Client: What surface does this nanobody cover? The target is a microcin J25-processing protein McjB C-terminal domain-containing protein from Brevibacterium.

Target: MVVPRPSFNGGIIRRVRTLVTIGSAKLLATRRPATIEKILRRVAVRCRPATAESSLSLRRDVEALSVTCAGEGCLPRSIAICLLSAQAGLRWPTWKTGVTLEPFRAHAWVECGDKPIGEPKDFRAGDYLVTIEIGAGRDW

Starting nanobody: QLQLVESGGGLVQAGGSMRLSCAASGSVIFSLNGWHRQAPGKQRELVAAIFDDVTFYDDSVKGRFTISRDNTKNTVYLQMNSLKVEDTAVYYCARRDLKGGNHQYWGQGTQVTVSS

Modelled complex:
């Protein structure tokens, strides 16, 4: 079952900023994992944890403005959420990549307080072997 | 469109060794890559997988098989040592791409036959 894409509810400036950030996330997603990790850790180190509500709002903005990120593009989607969160107030949801072998799948997502943000109801983060995890560098 | 091509299969005596290769037409970086096998009359089963630097092996092959990759050649390898007759199967390489689409890709398969 496919969830309909959300509508974008921001003004023109926020729309352009979000689109530019999605483009940056898509470009970063084409790089080597070590490069992606290095860049995201450098941003995250200056950030405090994000809230679940703000992270979900950012996810919906990304999905509204990018067909790829609304669908199968979990890597650029998750990166875009993190970069927008950092821009919006130096906040960072925990960025994760992981695999499960039965079924044979890989995924990238964000969490706040160990809760996955905006994933389908049947998504079980506990079933995944987490391969990269990048949390906020500052506590609150 | 990404293509996966297996090579290296064939006939080998029990106790012998063989290396399978899976060449990809595109980068294997930041993807789940693995080897599955299907013996006659059986369902396809995962043998080994690799994602970044993390590896997994089915218990039946642990200690005997090693999965690895060469990112410069876009190739994933399966080194099979101490082969047993029960390892006889068609071996398929598989890839789940994390970047865009998270699509499941399969190779055409390569036959491995272990004779006693």
């Amino acid at each position: 079952m496919v969830v309909p894409r959300p509508s974008f509810n921001g003004g023109i400036i926020r729309r352009v900023r979000t689109l530019v950030t999605i483009g940056s996330a898509k470009l970063l997603a084409t790089r080597r994992p070590a490069t992606i990790e290095k860049i995201l850790r450098r941003v995250a180190v200056r950030c405090r944890p994000a809230t679940a509500e703000s992270s979900l709002s950012l996810r919906r903005d990304v999905e509204a403005l990018s067909v790829t990120c609304a669908g199968e593009g979990c890597l650029p989607r998750s990166i875009a959420i993190c970069l927008l969160s950092a821009q919006a107030g130096l906040r960072w949801p925990t960025w994760k990549t992981g695999v499960t072998l039965e079924p044979f799948r890989a995924h990238a997502w964000v969490e706040c307080g160990d809760k996955p943000i905006g994933e389908p109801k049947d998504f079980r983060a506990g079933d995944y072997l987490v391969t990269i995890e990048i949390g906020a560098g500052r506590d609150w | 469109q990404l293509q996966l091509v297996e090579s290296g299969g064939g006939l080998v005596q029990a106790g012998g060794s063989m290396r399978l290769s899976c060449a990809a037409s595109g980068s294997v970086i930041f993807s789940l890559n693995g080897w599955h096998r299907q013996a006659p009359g059986k369902q396809r089963e995962l043998v080994a997988a690799i994602f970044d630097d993390v590896t997994f092996y089915d218990d039946s092959v642990k200690g005997r098989f090693t999965i690895s990759r060469d990112n410069t050649k876009n190739t994933v390898y399966l080194q099979m040592n101490s082969l047993k007759v029960e390892d006889t199967a068609v071996y398929y390489c598989a890839r789940r791409d994390l970047k865009g689409g998270n699509h499941q890709y399969w190779g055409q398969g390569t036959q491995v036959t272990v004779s006693s």

Consultant: It covers a largely hydrophobic patch of strands, helices and loops, with charged residues nearby. The nanobody uses all three CDR loops and some framework, and several of its side chains gather around target F104. Numbering runs sequentially along each chain, not by an antibody scheme. All structures and outcomes here are computed, not measured.

Client: The first trial is I29Q+R95W in the binder. What happens?

Consultant: I29 in CDR1 rests against target R32 and P33, while R95 in CDR3 grazes target F104. The pair scores level with the start, which remains the template, our running best. Both new residues make only slight contact, and binder G101 loses its backbone hydrogen bond to target E72.

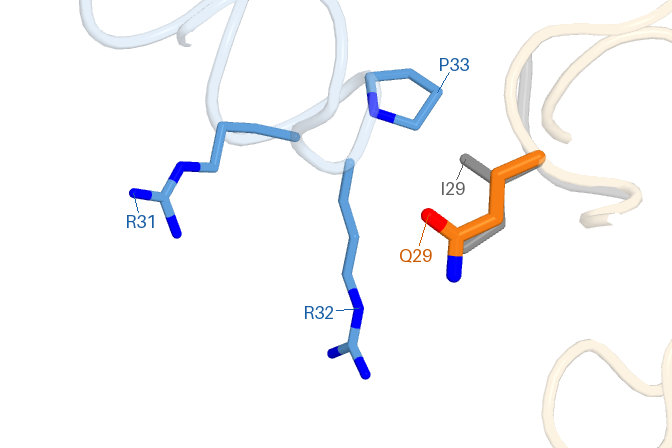
I29Q beside target R31, R32 and P33, with the old side chain gray, the new one orange and target residues blue. Throughout, dashed lines are the polar contacts of just the one model drawn; a bond that most other predictions lack is treated as absent in the text.

Client: What about G100Y+G101D in CDR3?

Consultant: G100 only brushes target E72, and G101 makes that backbone bond. The pair is predicted to boost binding and becomes the template. Y100 and binder K99 now lean on target T30, while D101 gives up the bond and puts a like charge near E72. The added packing may outweigh that repulsion, though neither swap is tried alone.

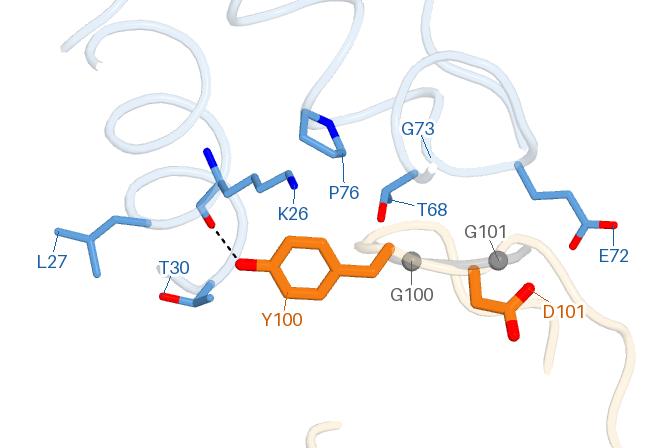
G100Y+G101D near target T30, T68 and E72.

Client: And G34F?

Consultant: G34 in CDR1 scarcely reaches target F104. The swap scores far below the template. No reliable binding arrangement emerges, so contacts cannot explain it, but there may be no room for a ring where glycine sits.

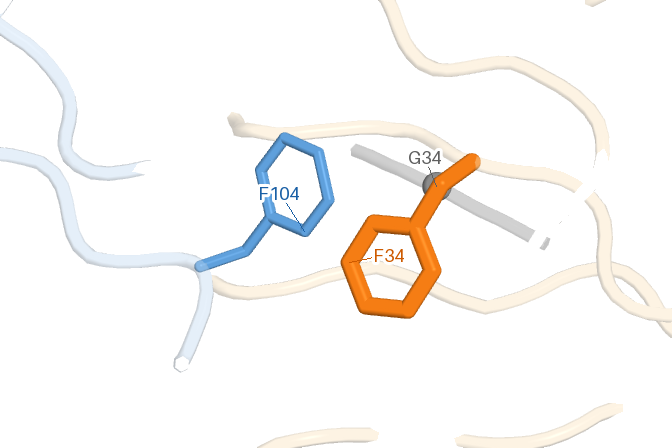
G34F beside target F104.

Client: How does G34R+F56L fare?

Consultant: It changes the same glycine along with F56 in CDR2, which lies against target V99, L101 and L129. This is expected to reduce affinity sharply, and again the complex cannot be modelled with confidence. Crowding at position 34 would fit both trials, although F56L may contribute.

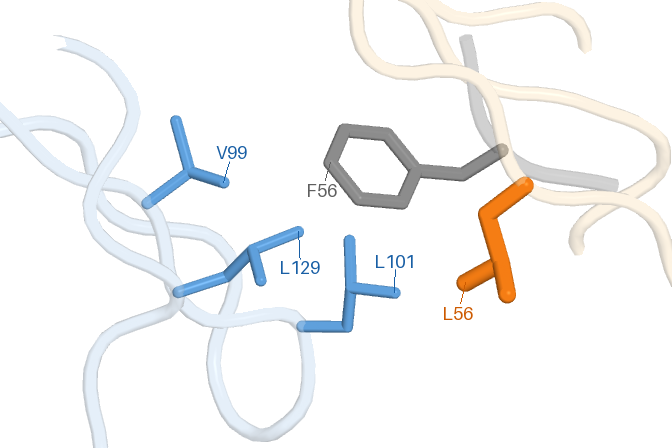
F56L with target V99, L101 and L129.

Client: What does K99Y do?

Consultant: K99 in CDR3 touches target T30 and hydrogen bonds to its backbone. Tyrosine is expected to enhance affinity, and it is carried forward. The ring settles against target A29 and P76, nonpolar surfaces that probably suit it better than lysine. Binder D101 also gains contact with target C74 and a hydrogen bond to target H107, and its charge no longer sits close to E72.

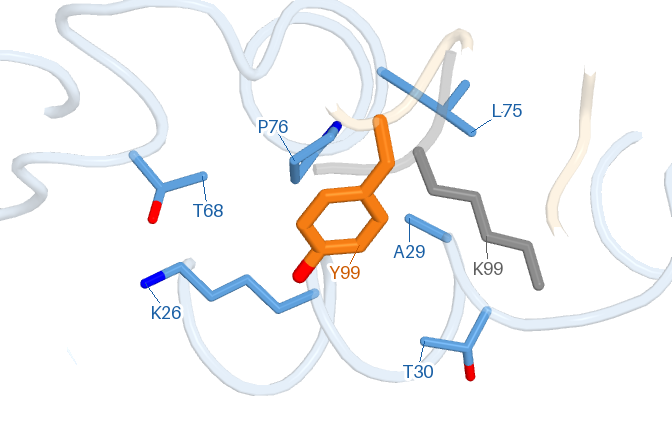
K99Y among target A29, T30 and P76.

Client: And A49F in CDR2?

Consultant: A49 makes only glancing contact with target L101 and F104. Predicted binding is essentially unchanged, so the template stays. F49 reaches target V99, L101 and F104, but binder L32, L46 and F56 each give up some packing, suggesting a trade with no net gain.

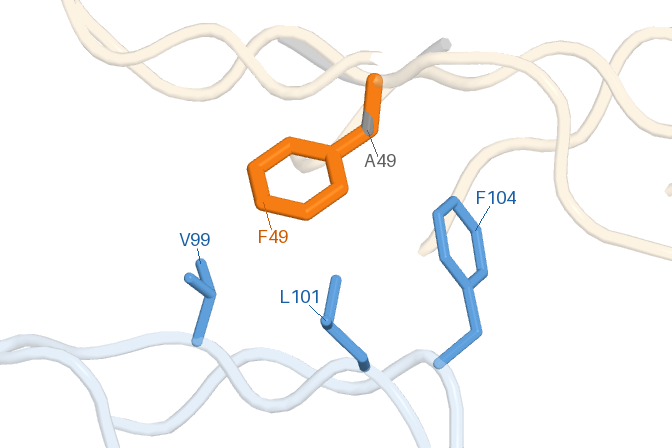
A49F facing target V99, L101 and F104.

Client: What comes of F56Y+Y99W?

Consultant: F56 covers target V99, L101 and L129, and Y99 meets target A29 and P76. Together the swaps score below the template. W99 keeps those partners and adds target K26, whereas Y56 holds only L101. Lost packing at 56 is a plausible cause, but the effects are not separated.

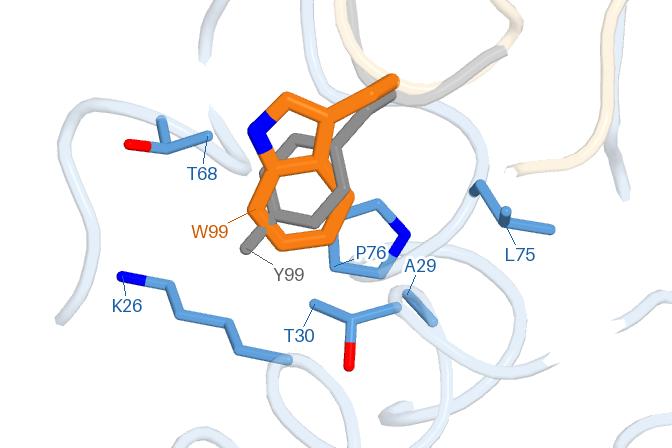
Y99W near target K26, A29 and P76.

Client: How about F30G+Y99A?

Consultant: F30 in CDR1 nestles among target P33, I36, L75, T97 and I132, while Y99 rests on A29 and P76. The pair is predicted to diminish binding greatly. G30 just skims P33, and A99 touches L75 instead of the tyrosine's partners. Removing both rings probably leaves hydrophobic surface uncovered.

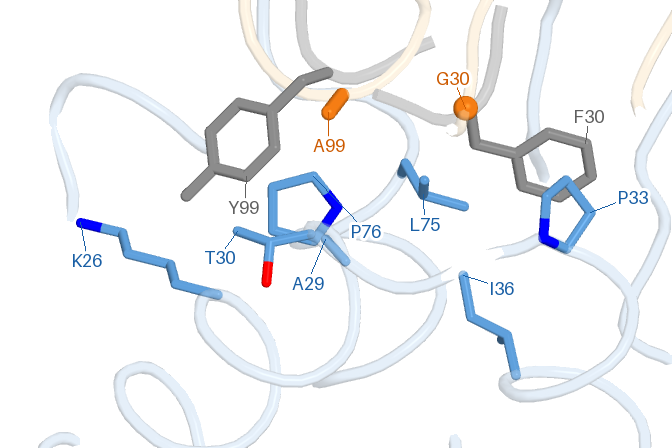
F30G+Y99A with target A29, P33, I36, L75 and P76.

Client: And F30K+F51T?

Consultant: F30 occupies that same niche, and F51 in CDR2 lies across target T97, V99, A106 and T131. This variant scores far below the template, with no trustworthy placement on the target. Charged and small polar side chains presumably cannot replace rings on these mostly nonpolar surfaces.

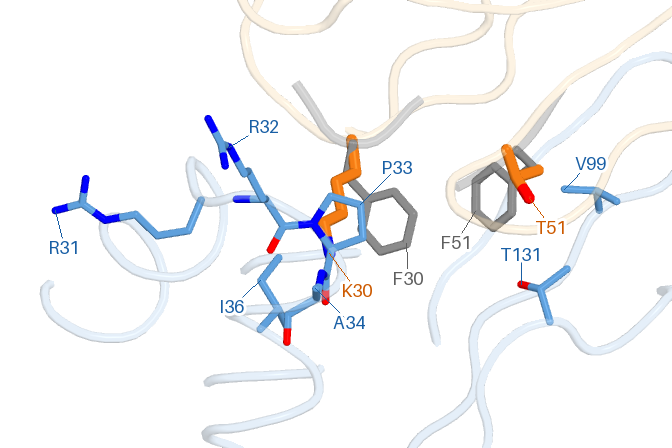
F30K+F51T laid onto the earlier design's pose, near target P33, I36, V99 and T131.

Client: What happens with L32W+A94W?

Consultant: L32 in CDR1 contacts target V99, F104 and R105, and A94 in CDR3 also meets F104. The swaps are expected to reduce affinity substantially. Both tryptophans touch F104, but binder H36 loses it, and binder F51 leaves target V99 and picks up P33. The extra bulk probably disturbs an already close fit.

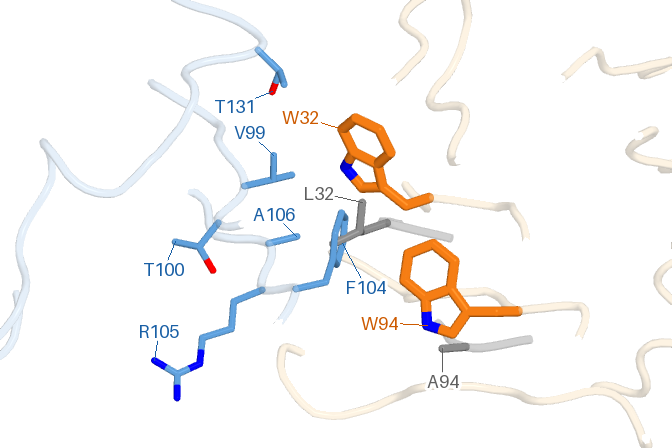
L32W+A94W around target V99, F104 and R105.

Client: And Y100R+N102K in CDR3?

Consultant: Y100 now rests on target T68 and E72, and N102 hydrogen bonds to E72. This pair scores above the template and replaces it. R100 forms a salt bridge with E72, and K102 lies against the same glutamate, so complementary charge is a likely reason. Binder L98 and Y99 also gain hydrogen bonds to the target backbone at C74 and K26, respectively.

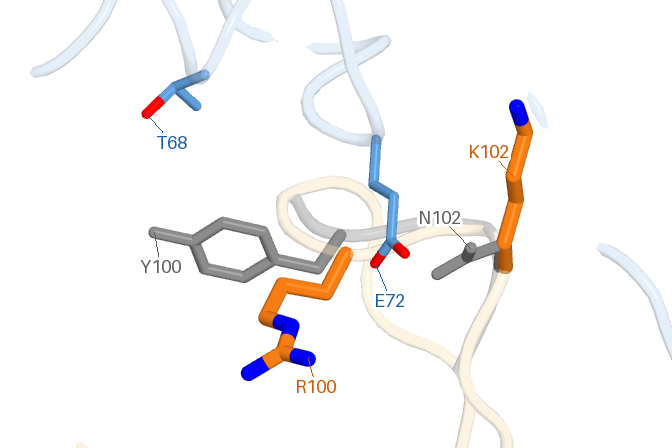
Y100R+N102K beside target T68 and E72.

Client: What does F56E do?

Consultant: F56 still spans target V99, L101 and L129. Glutamate there is predicted to diminish binding. It retains only L101, probably because a carboxylate matches this greasy patch poorly. As a lone swap, it directly supports the value of the phenylalanine.

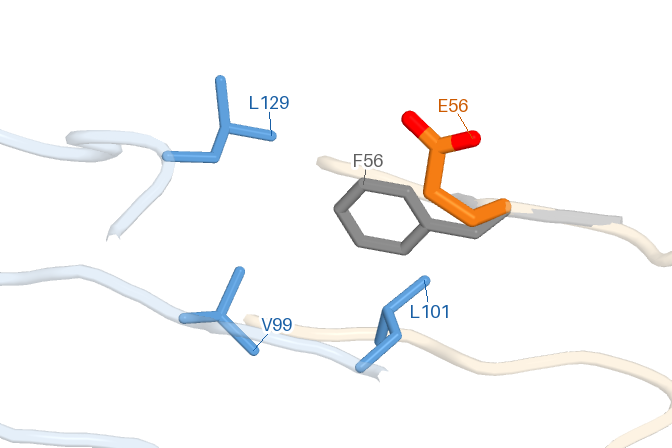
F56E against target V99, L101 and L129.

Client: How does R95Y+L98W fare?

Consultant: R95 hardly contacts target F104. L98 in CDR3 fits against target C74, L75, A106 and H107, with backbone hydrogen bonds to C74 and L75. The result scores far below the template. Y95 finds no stable partner, and W98 shifts toward target T97 and V99 without those bonds, while binder F30 and L32 lose some packing. Tryptophan may be too large here, though R95Y could share the blame.

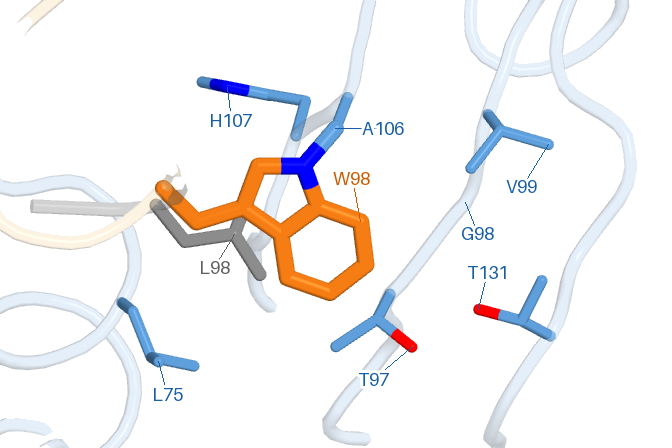
L98W among target L75, T97, V99, A106 and H107.

Client: What about I29Y+R100D?

Consultant: I29 now only skirts target T30, R32 and P33, while R100 holds the salt bridge to target E72. The combination is expected to reduce affinity. Y29 gains packing on target R31 and R32, but D100 puts negative charge beside E72, and binder Y99 loses a backbone bond to target G73. The charge reversal seems the likelier cause.

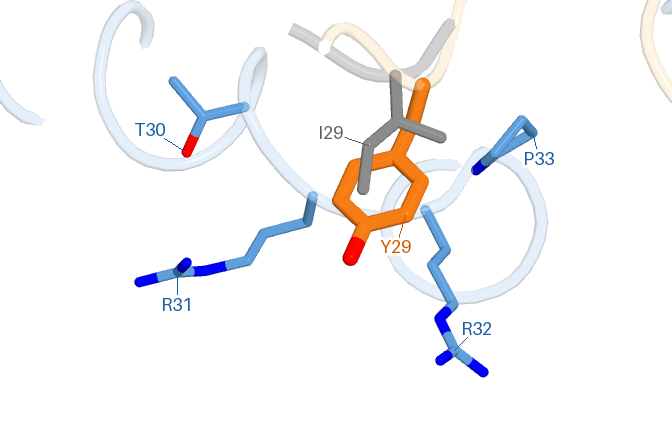
I29Y beside target T30, R31, R32 and P33.

Client: And F56I+H103Y?

Consultant: F56 sits on target V99, L101 and L129, and H103 in CDR3 lightly touches target E72. These swaps score below the template. I56 keeps L101 and L129 but misses V99, Y103 makes no lasting contact, and binder D101 loses its bond to target H107. Isoleucine may lack the ring's reach, though either swap could be responsible.

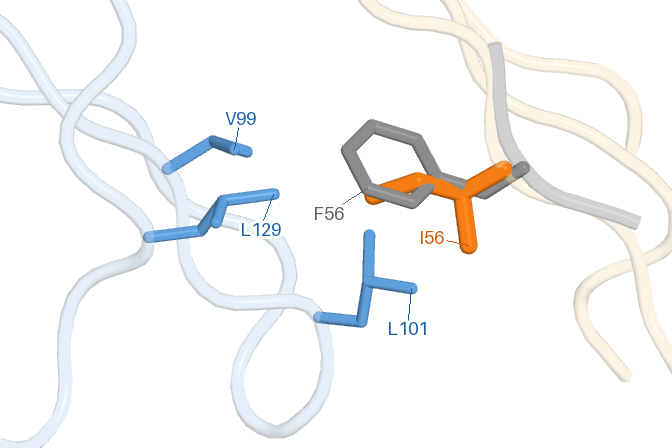
F56I with target V99, L101 and L129.

Client: Which design comes out best overall?

Consultant: The one carrying K99Y+G100R+G101D+N102K, all in CDR3. It scores far above the start, and its interface is predicted with confidence.

Final nanobody: QLQLVESGGGLVQAGGSMRLSCAASGSVIFSLNGWHRQAPGKQRELVAAIFDDVTFYDDSVKGRFTISRDNTKNTVYLQMNSLKVEDTAVYYCARRDLYRDKHQYWGQGTQVTVSS

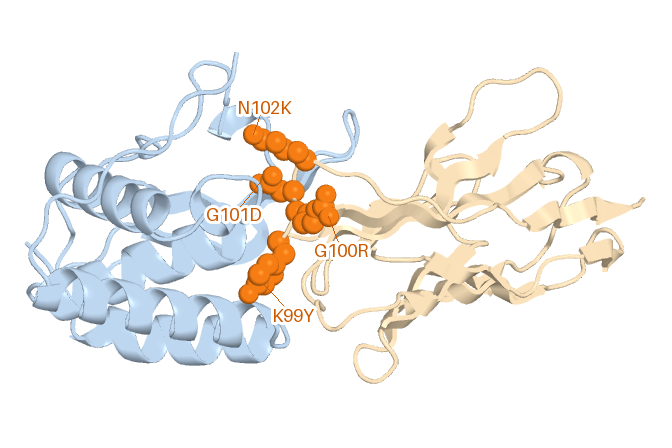
The whole final complex, with the target pale blue, the binder pale orange and side chains that differ from the start as orange spheres.

Client: So what does this target want from a binder?

Consultant: The predictions favor a hydrophobic core of binder F30, F51, F56 and L98, with L98 also bonding to the target backbone. Of these, only F56 is changed on its own. Target F104 is best left enclosed by binder L32, H36, L46, A94, R96 and Q104.

In CDR3, they favor tyrosine at 99 against target A29 and P76, and positive side chains at 100 and 102 beside target E72, with D101 bonding to target H107. They argue against bulk at binder position 34 and negative charge at 56. On the less certain evidence of paired swaps, they also discourage stripping the aromatic rings, placing an acid at 100, or putting tryptophan at 32, 94 or 98.